# Shaping a nanobody against endoribonuclease YbeY

The site considered here on YbeY, an enzyme of bacterial ribosomal RNA maturation, mixes acidic side chains with exposed aliphatic and aromatic ones. A binder must cover the nonpolar surface while compensating any carboxylates that it pulls away from water.

The target sequence is: MSVEIDVIIDSNLWQALPQADAIVRRAIAAAAIHSGSSKGTPEVAIMLTDDADIRILNRQWRKIDKATNVLSFPATPMPGAPAESLGDIAIAFETLQREASDEGKPFENHLSHLAVHGFLHLVGYDHENDEDAEEMESLERKVLADLDIPDPYFP

The starting nanobody is: EVQLVESGGGLVQPGGSLTLSCAASGFSGRIYAMAWYRQAPGKKRELVAFIFFMGSAYYMDSVKGRFTISRDNAKNSVYLQMNSLRAEDTAVYYCAAKEAKVKEDSWGQGTLVTVSS

This is the structural model for those sequences.
């Protein structure tokens, strides 16, 4: 359904892609459509950050002292919280850039993929076993196809 | 400049409750996360809890189920509800804010919590 999306530009590195705000809003909106209906208008925040900050978050949240491409932080249900707060997503610029370069993908397409991936984690998908990974990847392919983005898992 | 003003510390009996408050002002960007740290005498400062803009929260293991962090984005304030307090919770509690595009956290002056009979 529709979502309220808050984009936070955390790092000056993102000046290299001025349209990043619009790209992630479109990607998350598309993923929300494919994720079924929700009560009200769910809210999500996405932070466009860098390796240094995401490494700190990864250490604190997952106990892994390394940078990573994307982290998802599902909202904790609390009294007085917004009825449909989904949580927060963080994406690291340098890791995204390296992955896009190494895989021969346009930077913008890889950004869209990571935003979709992060959103699906907030709504309860995971990839900790083969069945869950295939379900999540199948949905990612559908969402990205609606965005005219090639299948990121195509051999 | 960013200012963080903590309040709510004090003396409390074991098993008691306190609510800490912290209000942030003077920032130029978004505060995407706020946190509570504590430092007991002779110990290193440790992260107690933090909360993201949309309310995703983390807690250190020893306070899970007893402490609740919350925030009010309109007031740029963060709160720590501390229940079932124990002597080992005695510390100076510091509020911290993580501002977008600012690498170093902003810190308050701290508020003392003493849990004692």
């Amino acid at each position: 359904m529709s979502v309220e999306i808050d984009v936070i530009i955390d790092s000056n590195l993102w000046q290299a892609l001025p349209q990043a705000d619009a790209i992630v809003r479109r990607a998350i909106a598309a993923a929300a459509i494919h994720s079924g209906s929700s009560k009200g208008t769910p809210e999500v925040a996405i932070m466009l950050t860098d390796d240094a900050d995401i490494r700190i978050l990864n250490r604190q949240w997952r106990k892994i002292d390394k940078a990573t491409n994307v982290l998802s932080f599902p909202a904790t249900p609390m009294p007085g919280a917004p009825a449909e707060s989904l949580g927060d997503i963080a994406i690291a610029f340098e890791t995204l850039q390296r992955e896009a370069s190494d895989e021969g993908k346009p930077f913008e397409n890889h950004l869209s993929h990571l935003a979709v991936h992060g959103f699906l984690h907030l709504v309860g998908y995971d990839h900790e076993n083969d069945e869950d990974a295939e379900e999540m990847e199948s949905l990612e392919r559908k969402v990205l196809a609606d965005l005219d983005i090639p299948d990121p898992y195509f051999p | 400049e960013v200012q963080l003003v903590e309040s709510g510390g004090g003396l409390v009996q074991p098993g008691g409750s306190l609510t800490l408050s912290c209000a942030a002002s003077g920032f130029s960007g978004r505060i995407y996360a706020m946190a509570w740290y504590r430092q007991a005498p002779g110990k290193k400062r440790e992260l107690v809890a933090f909360i993201f803009f949309m309310g995703s929260a983390y807690y250190m293991d020893s306070v899970k189920g007893r402490f609740t962090i919350s925030r009010d984005n309109a007031k740029n304030s963060v709160y720590l509800q501390m229940n079932s307090l124990r002597a080992e919770d005695t510390a100076v509690y510091y509020c911290a804010a993580k501002e977008a595009k600012v690498k170093e956290d902003s810190w308050g002056q701290g508020t003392l919590v003493t849990v004692s009979s």

Numbering runs sequentially along each chain and follows no antibody scheme. All structures and binding changes come from a computational model of the interface, and none is measured. Each round makes one mutation in the parent sequence, meaning the best design so far.

## Round 1: K101L

Binder K101, in CDR3, rests against target I9 and shares a backbone hydrogen bond with D10. Under K101L, the interface is predicted to become stronger, and the variant becomes the parent sequence.

Leucine keeps both contacts and also packs against target D10 and S11, while binder A57 gains a backbone hydrogen bond to target T76. A branched nonpolar side chain probably covers this strand-to-loop junction better than lysine.

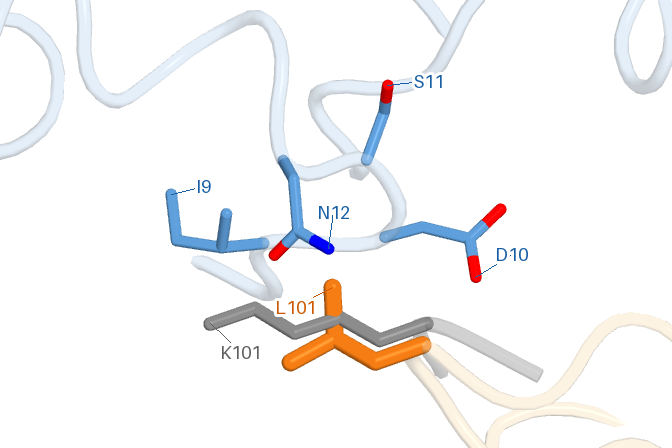
K101L beside target I9, D10 and S11, with the old side chain gray, the new one orange and target residues blue. In every panel, a dashed line is a polar contact in that particular model; only those that persist from model to model count as bonds in the text.

## Round 2: K103L

Binder K103, also in CDR3, forms salt bridges with target D50 and D53. The K103L variant looks like a far worse binder than its parent in the model and is set aside.

No reliable bound arrangement emerges. Leucine cannot pair with the two carboxylates, which suggests that the lysine's charge helps anchor the loop.

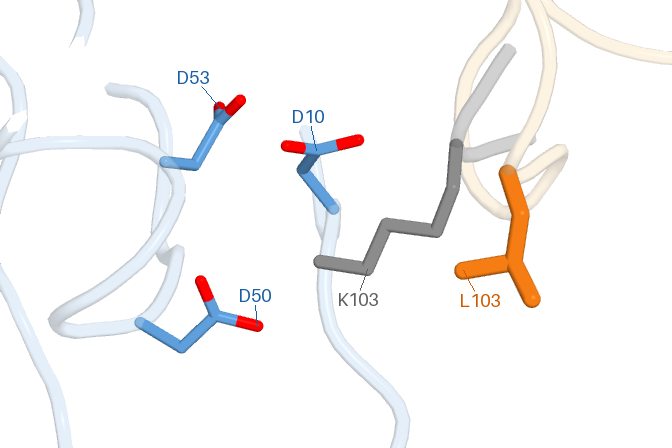
K103L with target D10, D50 and D53.

## Round 3: L101Y

Binder L101 lies along target I9, D10 and S11. Computed scoring places L101Y below the parent sequence, so leucine stays.

Tyrosine retains these contacts and reaches target N12, but the bond from binder A57 to target T76 disappears. The larger ring may disturb how the rest of the nanobody sits.

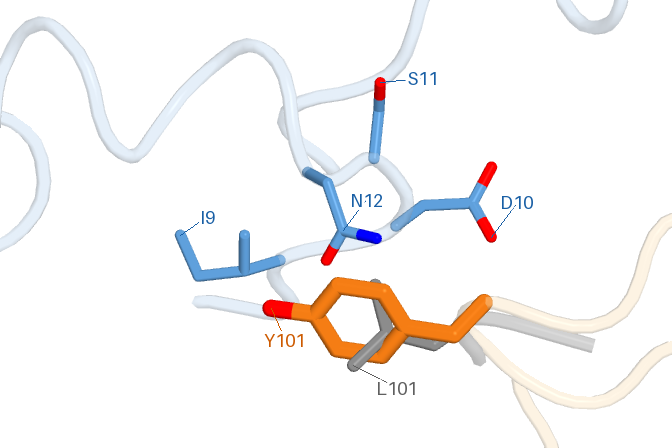
L101Y with target I9 through N12.

## Round 4: L101T

Threonine now replaces the same leucine, which covers target I9 through S11. The L101T mutation is predicted to compromise affinity and is dropped.

Threonine touches only target D10, keeping the backbone hydrogen bond. It is probably too short to cover the neighbors, so this position seems to suit intermediate nonpolar bulk.

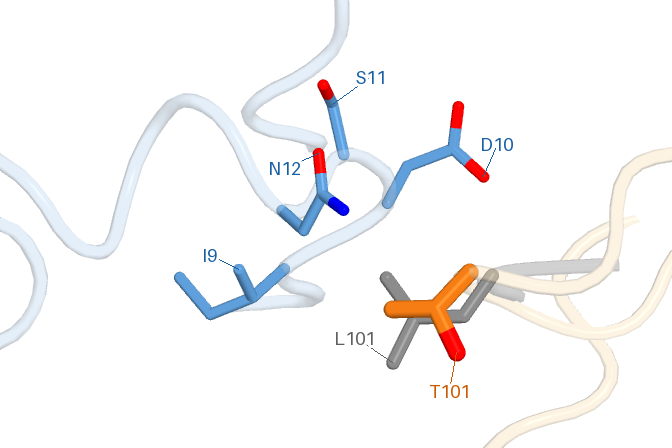
L101T with target I9 through N12.

## Round 5: M54I

Binder M54, in CDR2, touches target E43, V44, A45, G87 and D88, with a backbone hydrogen bond to D88. Under M54I, the modelled interface becomes weaker, and methionine remains.

Isoleucine loses target V44 and G87, and its backbone bond switches to S85. Binder L101 also slips off target I9. Branching close to the backbone may fit poorly here.

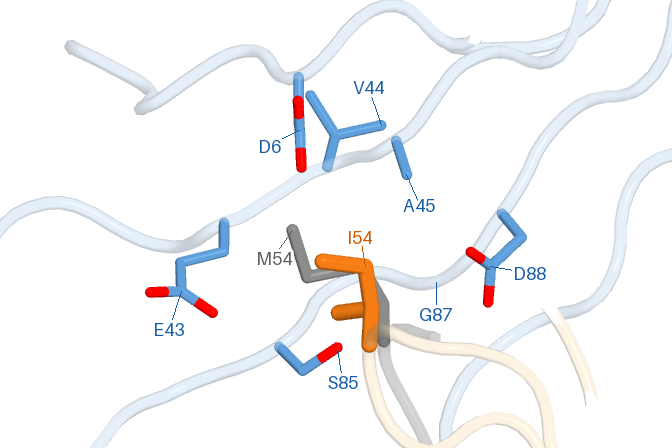
M54I with target E43, V44, A45, S85, G87 and D88.

## Round 6: M54A

Alanine removes most of the methionine side chain that spans target E43 to A45, G87 and D88. The M54A variant looks like a better binder in the prediction and becomes the parent sequence, carrying L101 with it.

Alanine touches target G87 and makes backbone hydrogen bonds to S85 and D88. Binder F53 gains contact with target D6 and A45, although binder A57 loses its bond to T76. A small residue probably lets the neighboring ring settle against the target's strands.

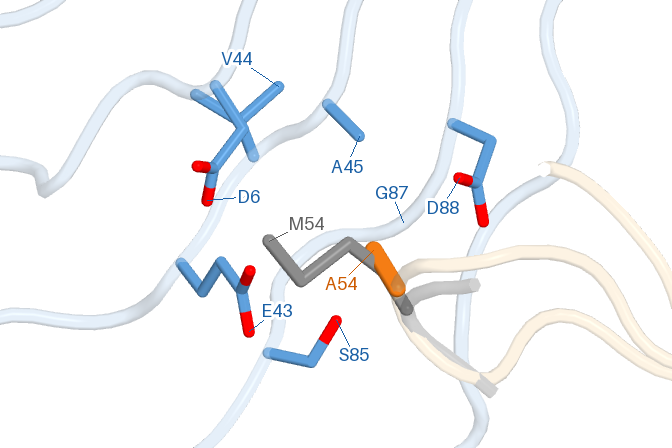
M54A with target D6, A45, S85, G87 and D88.

## Round 7: F53Y

Binder F53, in CDR2, lies on target strand residues D6, I8 and A45. Computed scoring places F53Y about level with the parent sequence, which is retained.

Tyrosine touches the same residues. The ring appears to do the work, with little contribution from the hydroxyl.

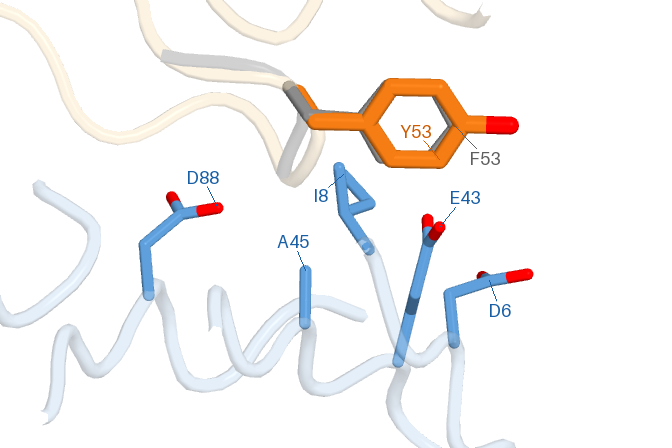
F53Y with target D6, I8 and A45.

## Round 8: S56I

Binder S56, in CDR2, rests on target F73 and hydrogen-bonds to the backbones of F73 and D88 and to the D88 side chain. The S56I mutation severely compromises predicted affinity and is discarded.

The model finds no dependable placement for this variant. Isoleucine may be too bulky for a position so close to the target's backbone.

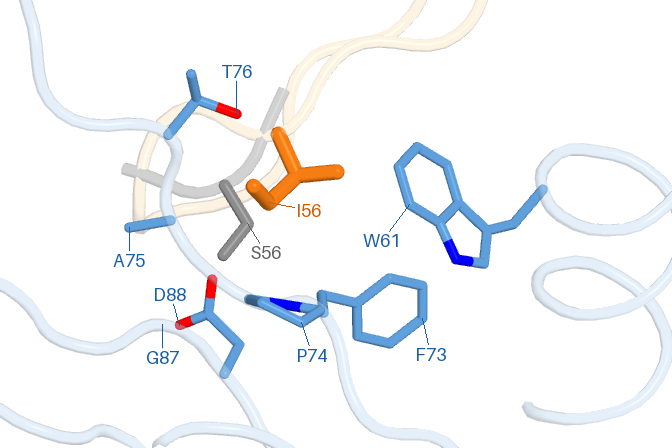
S56I with target W61, F73 and D88.

## Round 9: A54H

Binder A54 sits against target G87, with backbone bonds to S85 and D88. Under A54H, the interface is expected to become much weaker, so alanine stays.

The nanobody shifts, and histidine instead touches target D6 and hydrogen-bonds to E43. Binder F53 leaves target D6 and I8, and binder F52 leaves target L57. Space seems limited, with flexible methionine accommodated more easily than branched isoleucine or a rigid ring.

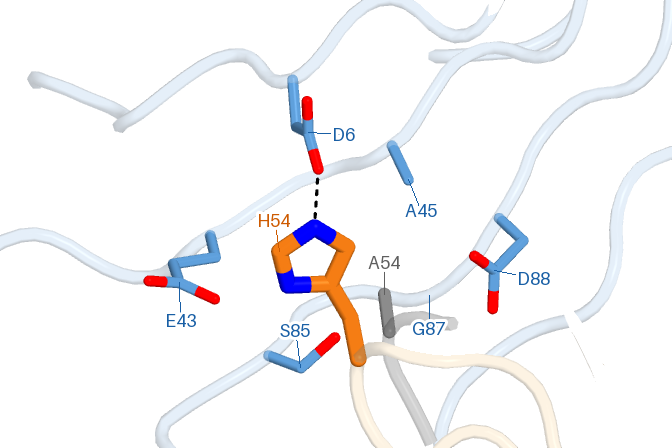
A54H with target D6, E43, S85, G87 and D88.

## Round 10: R30Y

Binder R30, in CDR1, forms a salt bridge with target D6 and leans on I8. The R30Y variant is modelled as a worse binder than its parent and is not kept.

Tyrosine preserves the I8 contact but not the salt bridge, and binder F53 loses target A45. The missing charge pair is the likely cost.

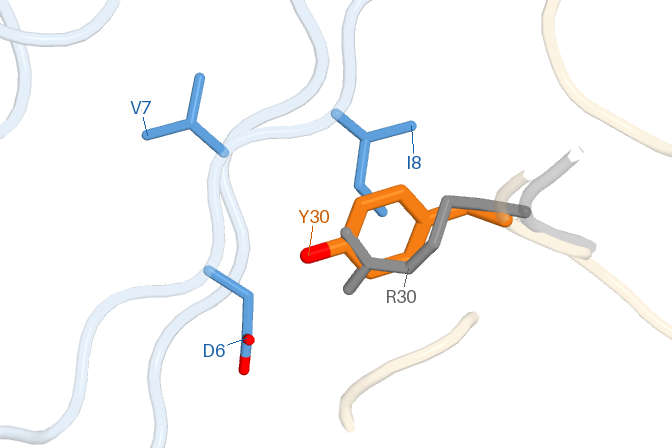
R30Y with target D6, V7 and I8.

## Round 11: F52L

Binder F52, in CDR2, contacts target L57, F73 and D88. Computed scoring places F52L far above the parent sequence, and L52 joins A54 and L101 in the new parent.

Leucine keeps target F73 and D88 but gives up L57, and binder R30 leaves target I8. In exchange, binder F50 reaches target Q60, and binder F53 gains a backbone hydrogen bond to D88. The smaller side chain plausibly lets CDR2 seat more closely.

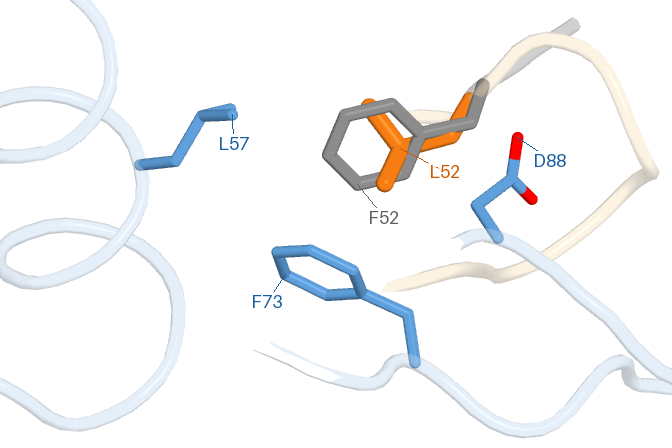
F52L with target L57, F73 and D88.

## Round 12: S56V

In this parent, binder S56 still hydrogen-bonds to target F73 and D88. The S56V mutation lowers predicted affinity, so serine remains.

Valine touches target W61, F73, P74, A75 and G87 but makes none of serine's hydrogen bonds. Binder Y58 gains a hydrogen bond to target K63, while binder F50 loses W61. The wider contact may reflect crowding more than a good fit.

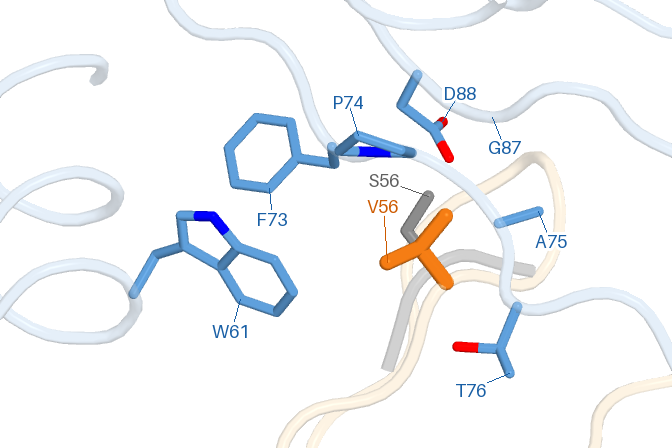
S56V with target W61, F73, P74, A75, G87 and D88.

## Round 13: I51K

Binder I51, in CDR2, has no persistent contact with the target. Under I51K, the computed interface becomes much weaker, and the parent sequence stands.

Lysine makes no lasting contact either, yet the nanobody shifts. The contacts do not explain the result, although isoleucine may support the loop from within the fold.

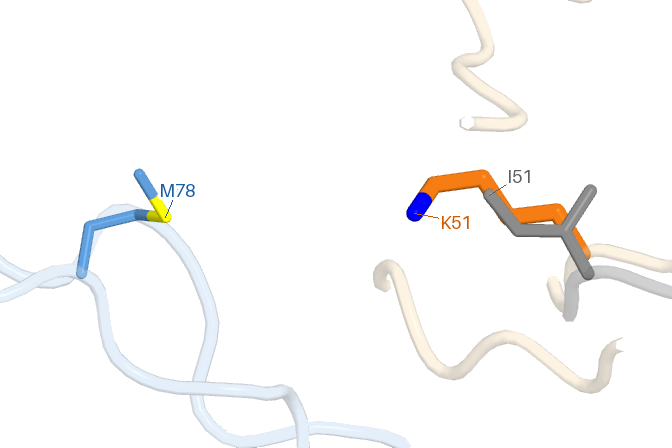
I51K with target M78.

## Round 14: S56K

Lysine replaces binder S56, the hydrogen-bonding partner of target F73 and D88. The S56K variant looks like a far worse binder in the model and is set aside.

The nanobody adopts a different orientation, in which lysine forms a salt bridge with target E84. The long side chain probably cannot fit the original site, despite the nearby negative charge of D88.

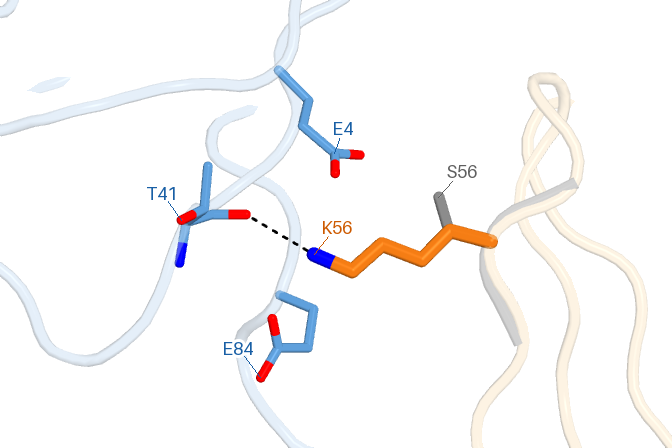
S56K with target E4, T41 and E84, the old binder superimposed on the new orientation.

## Round 15: R30G

Binder R30 now contacts the target only through its salt bridge with D6. Computed scoring places R30G far below the parent sequence, so arginine stays.

No trustworthy complex is predicted. Like tyrosine, glycine removes the charge, but it also offers no side-chain packing and may loosen CDR1.

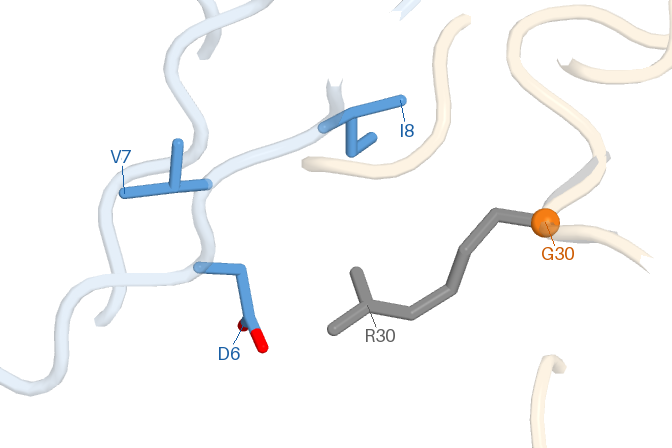
R30G with target D6, V7 and I8, the variant superimposed on the earlier design's placement.

## Round 16: S56G

Glycine removes the side chain through which binder S56 bonds to target F73 and D88. The S56G mutation leaves predicted affinity about unchanged, and the parent sequence is kept.

Binder G56 and G55 make backbone hydrogen bonds to target D88, and binder A54 gains contact with target V44 and A45. These contacts may offset the lost hydroxyl. Since valine, isoleucine and lysine all fare worse, small size seems to be the main requirement.

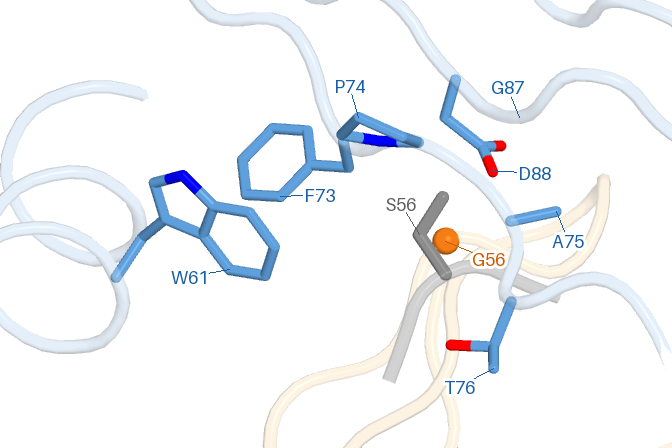
S56G with target F73, G87 and D88.

## The resulting design

The best design of the series combines F52L, M54A and K101L, and is predicted to bind far better than the start, with a confidently modelled interface.

Its sequence is: EVQLVESGGGLVQPGGSLTLSCAASGFSGRIYAMAWYRQAPGKKRELVAFILFAGSAYYMDSVKGRFTISRDNAKNSVYLQMNSLRAEDTAVYYCAAKEALVKEDSWGQGTLVTVSS

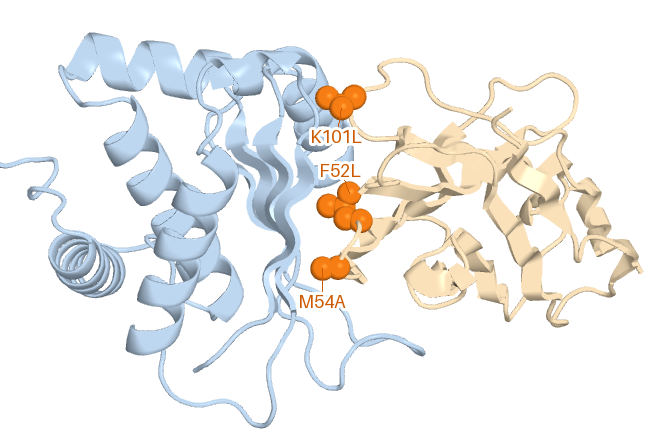
The final complex, with the target pale blue, the binder pale orange and the side chains that differ from the start as orange spheres.

## What YbeY asks of a binder

The predictions favor positive charges opposite the target's aspartates, with binder R30 paired to D6 and binder K103 to D50 and D53. Every uncharged replacement tried at these positions fares worse.

In CDR2, they favor a compact fit around target F73, G87 and D88: leucine at 52, alanine at 54, and serine or glycine at 56. Position 53 accepts phenylalanine or tyrosine against the target's strands. In CDR3, leucine at 101 suits target I9 through S11 better than lysine, threonine or tyrosine.

Binder Y32 covers target I8, D10 and M47, while binder L47, F50 and Y58 meet the helix bearing Q60 and W61. These positions are not varied, so their preferences remain open.

The predictions argue against bulky or β-branched side chains at 54 and 56, and against lysine in place of I51. At this site, they favor side chains sized to let the whole loop settle, even when a larger one would touch more of the target.